Interviewer: What chemical problem does this site pose for a binder?

Designer: The target, an N-acetyltransferase domain-containing protein from Pseudomonadota, presents hydrophobic side chains among charged and polar groups. A binder has to cover the greasy surface while offering partners to any polar groups it takes out of water. All structures and binding effects here are computed predictions, not measurements.

Interviewer: The target sequence is: MSDIERHVSDTKGRYVLTRDGVEAELTYSIMSPQRIIADHTGVPDALRGSGAGRELVERLVADARAEGVTIIALCPFVRAQASRHPEWADVFS

The starting minibinder, 63 residues long, is: SKYFFDFKNKAVSFEEVKKFIIYYLEEFGFELDEDILEFLDNEELAYNFFYSNRDYFAAYLAQ

Modelled complex:
């Protein structure tokens, strides 16, 4: 079972997924209380093909909806996930 | 101009950070809309992006 932790400061945030002691991450910058920039997704080879990156984006999307935040996808992985999920269009700009 | 500390202990100015980010955005086919231009003018946000993607920029900085 994977746990995703979210760490937020004034200007940035980081989601960390830990699976069997291996960490994957998604980072974002805070432009305003309503706009964030998804800037990096890092999935180690050990977690490749496990869905870790998708799980991180799913959690980002869920939190953005709950908080009324719009995501600017400047990470190629997040942009690709958004294009495959038209049901997420409401949180991406 | 102000300098940012890179992962290789090389000082990188804000102007250089912006050039690296623009290079990245063009490489991956991102458009420079109003939100992106606002982001690029913010030193702290630009630095956060640069640092978060430091592995991508490592080969560029190693020249």
């Amino acid at each position: 079972m994977s746990d995703i932790e979210r760490h937020v400061s004034d200007t940035k945030g980081r989601y960390v997924l830990t699976r069997d002691g291996v960490e994957a991450e998604l980072t974002y910058s805070i432009m305003s209380p309503q706009r964030i920039i998804a800037d990096h997704t890092g999935v180690p080879d050990a977690l490749r093909g496990s869905g870790a990156g998708r799980e991180l984006v799913e959690r980002l999307v869920a939190d953005a909806r709950a908080e009324g935040v719009t995501i600017i996808a400047l990470c190629p992985f997040v942009r690709a996930q958004a294009s495959r999920h038209p049901e997420w269009a409401d949180v991406f700009s | 101009s102000k300098y940012f500390f890179d992962f290789k202990n090389k000082a990188v100015s804000f102007e250089e950070v912006k050039k690296f980010i623009i290079y990245y955005l063009e490489e991956f086919g991102f458009e420079l809309d109003e939100d992106i231009l606002e982001f690029l003018d913010n030193e702290e946000l630009a630095y956060n992006f640069f640092y978060s993607n430091r592995d991508y920029f490592a080969a560029y900085l190693a020249q």

That is our first reference, meaning the best design so far. What happens with p.Tyr24Phe in its first helix and p.Asp35Glu in its second?

Designer: Predicted affinity decreases sharply. Binder Tyr24 hydrogen-bonds to the backbone of target Leu74 and rests on target Pro76; phenylalanine lacks the hydroxyl and only grazes the proline. Binder Glu35 keeps the salt bridge to target Arg35 but leaves target Ile72, and the binder's backbone bonds to target Arg79 disappear. This step alone cannot separate the two mutations.

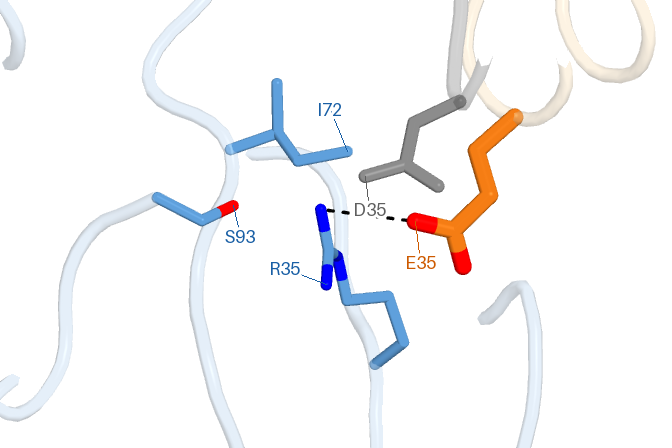
Binder p.Asp35Glu beside target Arg35, Ile72 and Ser93, with the old side chain gray, the new one orange and target residues blue. Only one of the repeated predictions is pictured each time, with dashes for its possible hydrogen bonds; the discussion ignores those that don't recur across predictions.

Interviewer: What about p.Glu38Asp with p.Phe39Trp, both in the second helix?

Designer: Computed binding goes down steeply. In the reference, binder Glu38 pairs with target Arg35, while binder Phe39 lies against target Met31, Ile37 and Leu74. The variant cannot be placed reliably, so a shorter acid missing its partner or a larger ring crowding the patch are only possibilities.

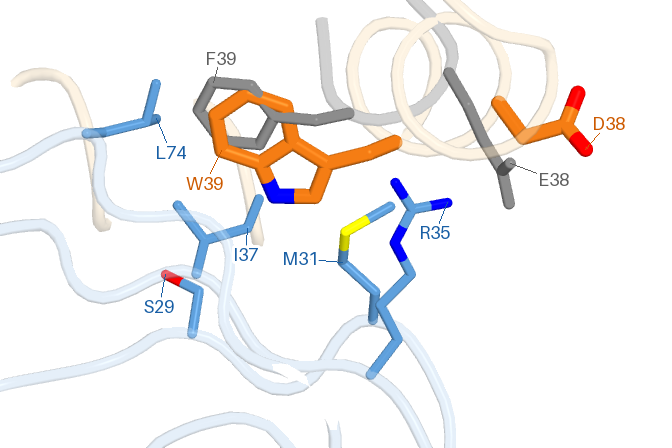
Binder p.Phe39Trp and p.Glu38Asp with target Ser29, Met31, Arg35, Ile37 and Leu74.

Interviewer: And p.Ser52Asn, in the third helix?

Designer: It is predicted to be harmless, with no real gain, so the reference stays. Binder Ser52 hydrogen-bonds to target Thr27 and Asp39, and through its backbone to target His40. Asparagine preserves those bonds and adds some packing, apparently doing much the same job.

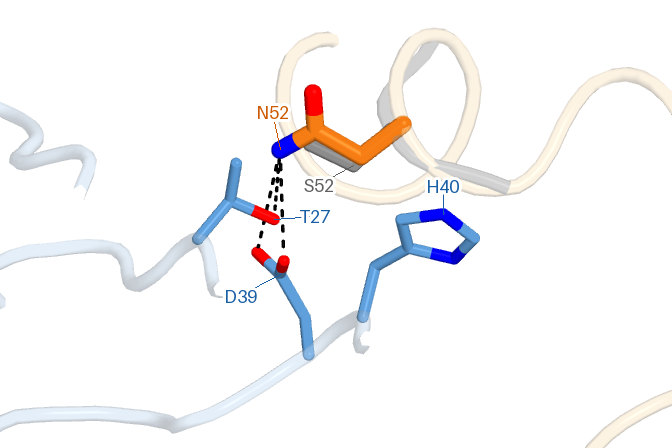
Binder p.Ser52Asn with target Thr27, Asp39 and His40.

Interviewer: Suppose p.Ser52Ala comes with p.Lys10Arg, in the second strand.

Designer: Predicted affinity is about unchanged. Neither residue at binder position 10 steadily contacts the target. Alanine gives up the serine's hydrogen bonds, and binder Tyr24 loses its bond to target Leu74. Perhaps these bonds do little more than repay the cost of displacing water.

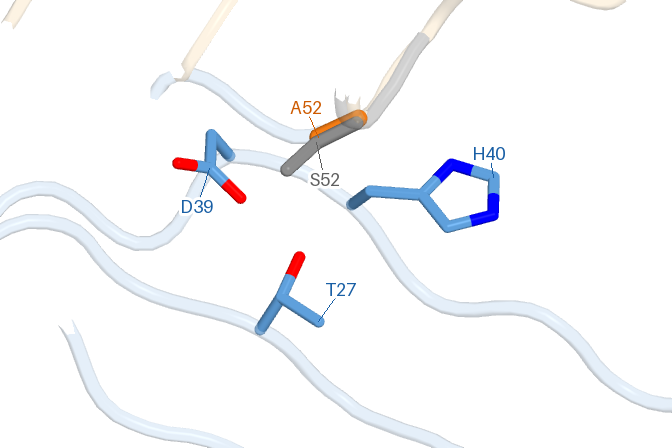
Binder p.Ser52Ala beside target Thr27, Asp39 and His40.

Interviewer: How does p.Tyr24Phe fare alone?

Designer: Predicted affinity increases, and this becomes the reference. The ring stays on target Pro76 without the hydrogen bond to target Leu74. Binder Asp35 gains a bond to target Ser93 and binder Leu45 reaches target Ile37, though other contacts lapse, including binder Phe39 against target Met31. Ring packing seems to be what position 24 needs. The result also implicates p.Asp35Glu, alone or in combination, in the first step's loss.

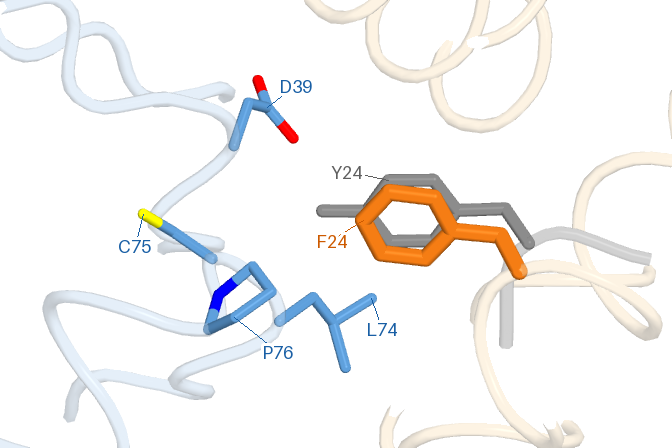
Binder p.Tyr24Phe with target Asp39, Leu74, Cys75 and Pro76.

Interviewer: With binder Phe24 carried forward, what do p.Phe28Tyr in the first helix and p.Glu44Met in the third do?

Designer: They are predicted to weaken binding greatly. Binder Glu44 touches target Thr11, whereas methionine finds no steady partner. The binder shifts: its ring at 28 moves from target Pro76 to target Arg79, and its Phe24 also leaves the proline. Uncovering that proline may be the cost, but neither mutation can be singled out.

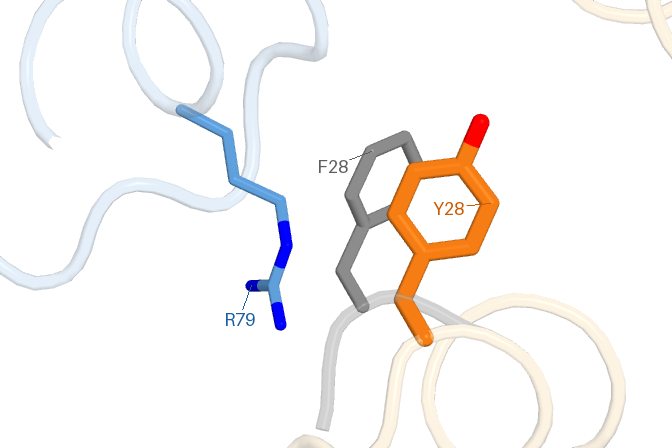
Binder p.Phe28Tyr near target Arg79, with the old binder superposed on the new pose.

Interviewer: And p.Phe28Tyr paired with p.Glu44Arg?

Designer: Computed binding goes up, and both mutations join the reference. Binder Arg44 keeps contact with target Thr11 and hydrogen-bonds to the backbones of target Thr11 and Ile30. Its long side chain can donate to backbone carbonyls, which neither glutamate nor methionine can. Binder Tyr28 behaves like the phenylalanine, covering target Pro76 and bonding through its backbone to target Arg79. Arginine is thus favored over methionine here, but the tyrosine's own contribution is unknown.

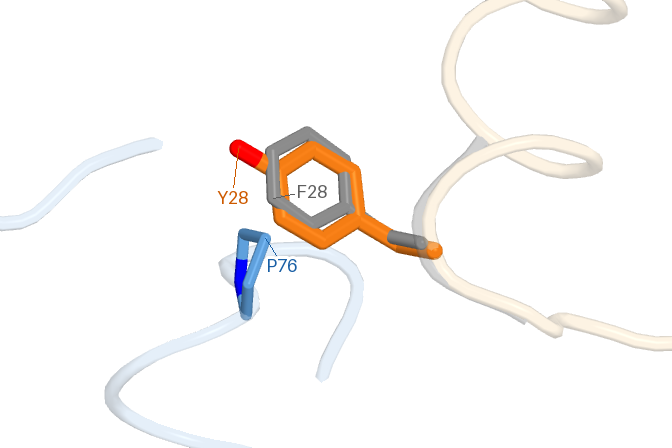
Binder p.Phe28Tyr beside target Pro76.

Interviewer: What follows from p.Phe30Ile, in the loop after the first helix, with p.Asp55Glu in the third helix?

Designer: The pair is predicted to be very harmful. Binder Phe30 spans target Leu74 and Arg79, while isoleucine settles against target Ile72 in a shifted pose, and binder Phe24 and Tyr28 slide from target Pro76 to Leu74. Binder position 55 has no steady contact either way, so I suspect the loss of the broad, flat ring, though this step does not isolate it.

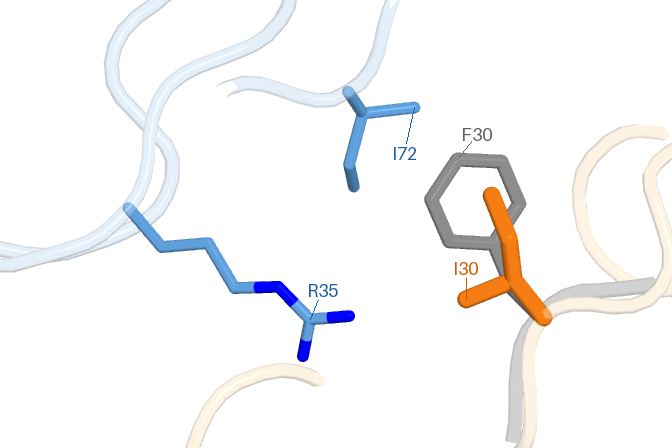
Binder p.Phe30Ile near target Arg35 and Ile72, with the old binder superposed on the new pose.

Interviewer: What if p.Phe30Ile comes with p.Ser52Ala?

Designer: Predicted affinity again decreases greatly, and no dependable pose emerges. Binder Ser52 only brushes target Thr27, Asp39 and His40 in this reference, and alanine is tolerated there in an earlier step. That points toward losing binder Phe30 from target Leu74 and Arg79.

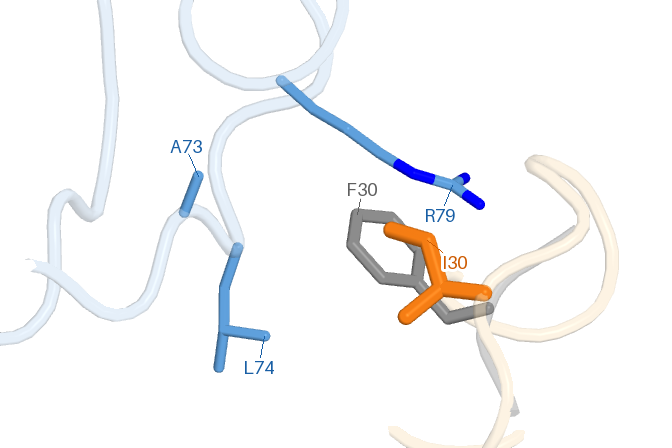
Binder p.Phe30Ile, superposed on the reference pose, with target Ala73, Leu74 and Arg79.

Interviewer: How about p.Asp35Glu together with p.Phe49Tyr, in the third helix?

Designer: Computed binding goes down a long way. Binder Glu35 still pairs with target Arg35 but loses target Ile72 and Ser93. Binder Phe49 lies on target Asp39 and Leu74; tyrosine instead hydrogen-bonds to that aspartate and sits against target Ser29 and Ile37. The pose shifts, taking binder Phe24 and Tyr28 off target Pro76. Either mutation could matter, although both Glu35 variants suggest that the longer acid fits poorly.

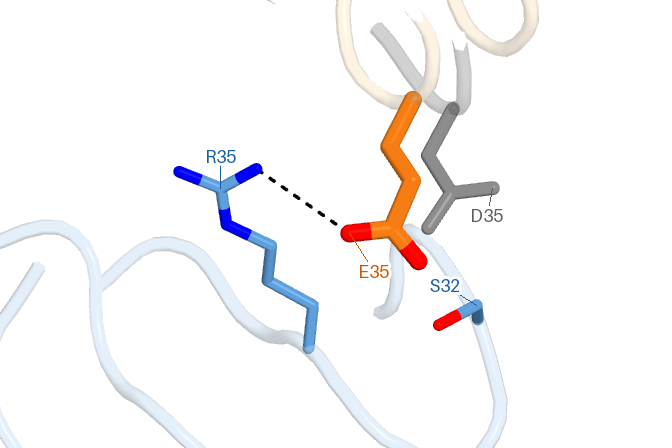
Binder p.Asp35Glu near target Ser32 and Arg35, with the old binder superposed on the new pose.

Interviewer: What does p.Leu25Lys do in the first helix?

Designer: It is predicted to weaken binding severely. Binder Leu25 only skims target Leu74, and the variant has no trustworthy placement, so contacts do not explain the size of the loss. A charge may be costly beside that hydrophobic patch, or the leucine may support the binder's own fold.

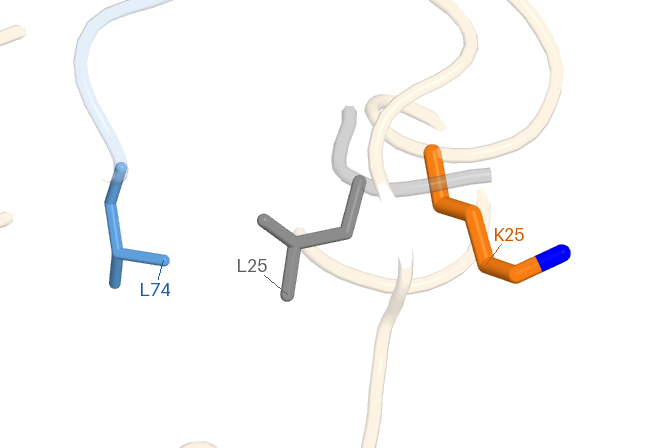
Binder p.Leu25Lys, superposed on the reference pose, with target Leu74.

Interviewer: And p.Ser52Ala by itself?

Designer: Computed binding holds roughly level, and the reference keeps serine. Both side chains make only glancing contact with target Thr27, Asp39 and His40, while binder Asn48 gains a hydrogen bond to target Ser29. The hydroxyl looks dispensable, which strengthens the case against p.Phe30Ile in their earlier pairing.

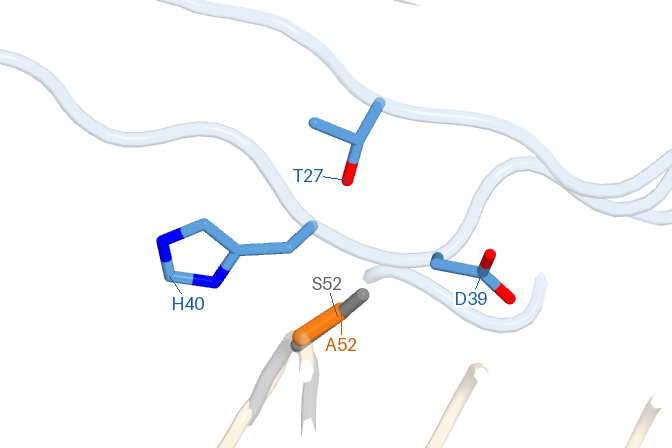
Target Thr27, Asp39 and His40 around binder p.Ser52Ala.

Interviewer: What is the prediction for p.Phe39Met?

Designer: It is predicted to be harmless, though it is not carried forward. Binder Phe39 touches target Ile37 and Leu74; methionine retains only the isoleucine, while binder Phe30 picks up target Pro76. A flexible hydrophobic chain seems able to stand in for this ring.

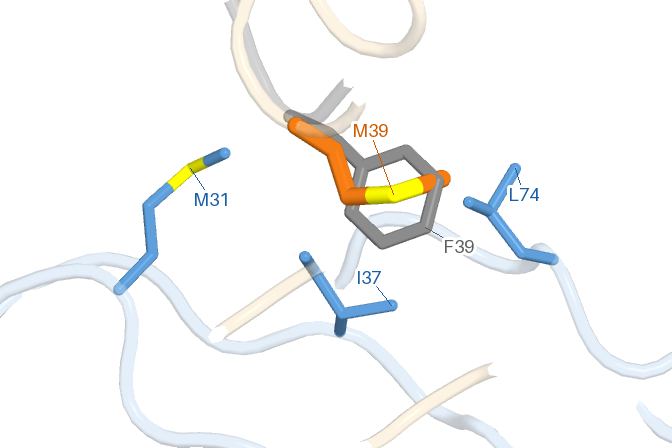
Binder p.Phe39Met with target Met31, Ile37 and Leu74.

Interviewer: Take p.Leu25Glu with p.Phe30Leu.

Designer: Predicted affinity decreases steeply, leaving no reliable complex to inspect. Both original residues border target Leu74. One mutation brings a charge there and the other removes an aromatic ring, so each echoes an earlier loss, and either could be responsible.

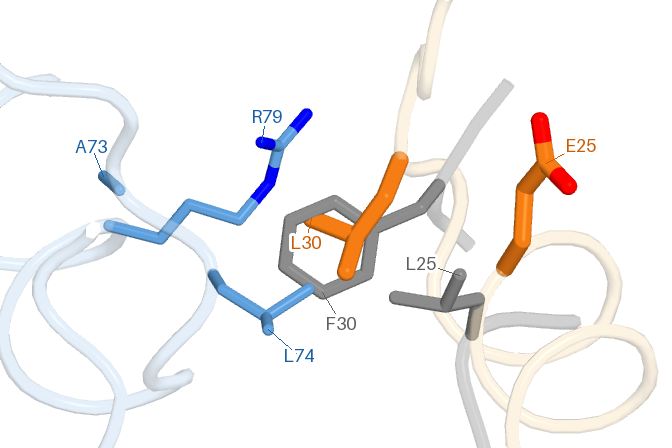
Binder p.Phe30Leu and p.Leu25Glu, superposed on the reference pose, with target Ala73, Leu74 and Arg79.

Interviewer: What about p.Glu38Arg with p.Asn48Gly, the latter in the third helix?

Designer: Together they are predicted to be strongly harmful. Binder Glu38 leans on target Met31 and pairs with target Arg35; arginine hardly reaches the methionine and puts like charges near each other. Binder Asn48 has only faint contacts to lose, but glycine can destabilize a helix. Backbone bonds from binder Tyr28 and Gly29 to target Arg79 also vanish. Both mutations may contribute.

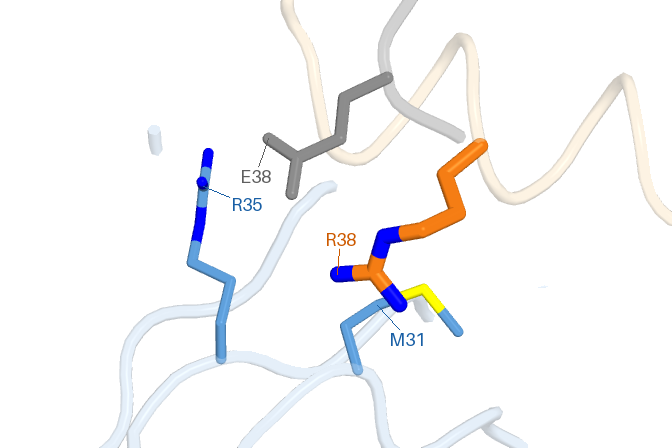
Binder p.Glu38Arg beside target Met31 and Arg35.

Interviewer: And p.Asn53Trp, further along the third helix?

Designer: Computed binding goes down drastically. Binder Asn53 hydrogen-bonds to the backbone of target Asp39 and to target His40. The variant's position is uncertain, but a bulky indole probably cannot reproduce the bonds of a compact amide that both donates and accepts.

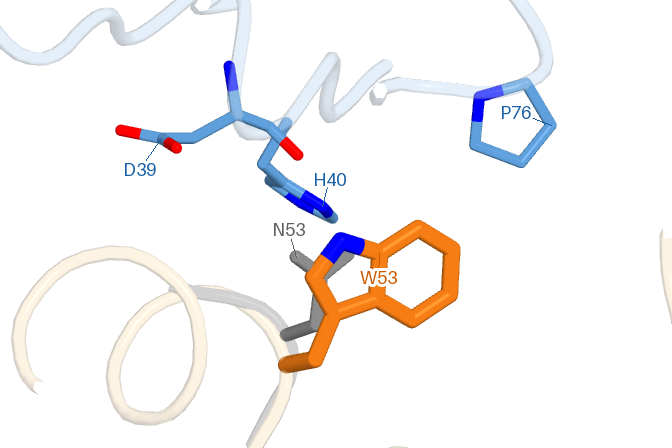
Binder p.Asn53Trp, superposed on the reference pose, with target Asp39, His40 and Pro76.

Interviewer: How do p.Asp35Thr and p.Phe39Trp fare together?

Designer: They are predicted to weaken binding substantially. Threonine loses the aspartate's salt bridge to target Arg35 and its bond to target Ser93, and binder Glu38 lets go of that arginine too. Tryptophan covers target Met31, Ile37 and Leu74, but binder Leu45 loses the isoleucine. The broken charge pairs are a plausible cause, though tryptophan also appears in an earlier large loss.

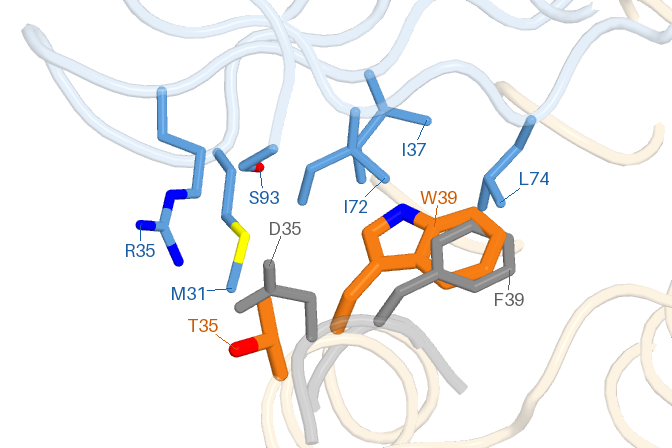
Binder p.Asp35Thr and p.Phe39Trp with target Met31, Arg35, Ile37, Ile72, Leu74 and Ser93.

Interviewer: Which design comes out best overall?

Designer: The one carrying p.Tyr24Phe, p.Phe28Tyr and p.Glu44Arg. Its predicted affinity is higher than the starting design's, and its interface is modelled with confidence.

Its sequence is: SKYFFDFKNKAVSFEEVKKFIIYFLEEYGFELDEDILEFLDNERLAYNFFYSNRDYFAAYLAQ

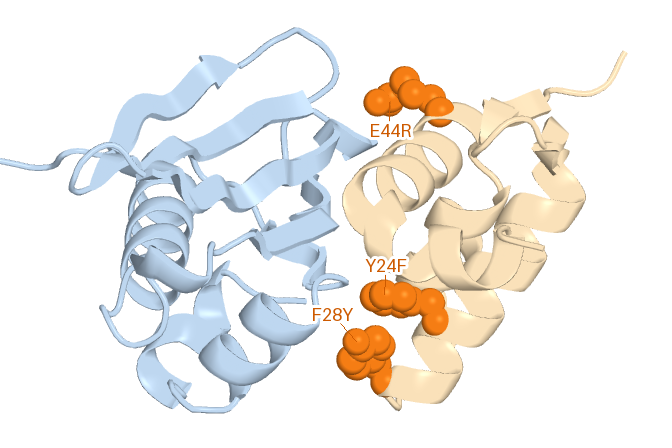
The final complex, with the target pale blue, the binder pale orange and side chains that differ from the start as orange spheres.

Interviewer: So what does this target want from a binder?

Designer: The predictions favor hydrophobic cover for target Leu74 and Pro76. Aromatic rings at binder positions 24 and 28 sit on the proline, with phenylalanine preferred at 24, while binder Phe30, Ile36, Phe39 and Phe49 surround the leucine and binder Leu45 covers target Met31 and Ile37. Binder position 39 also accepts methionine, and position 52 tolerates serine, asparagine or alanine.

Around that core, they favor well-matched polar groups: binder Asp35 and Glu38 for target Arg35, binder Arg44 for the backbone of target Thr11 and Ile30, binder Asn53 for target Asp39 and His40, and the binder's backbone at 28 and 29 for target Arg79.

They disfavor lysine at binder position 25 and tryptophan at 53. On the less certain evidence of paired mutations, they also argue against an acid at 25, an aliphatic replacement for the ring at 30, tryptophan at 39, and changing the length or charge of the acids at 35 and 38.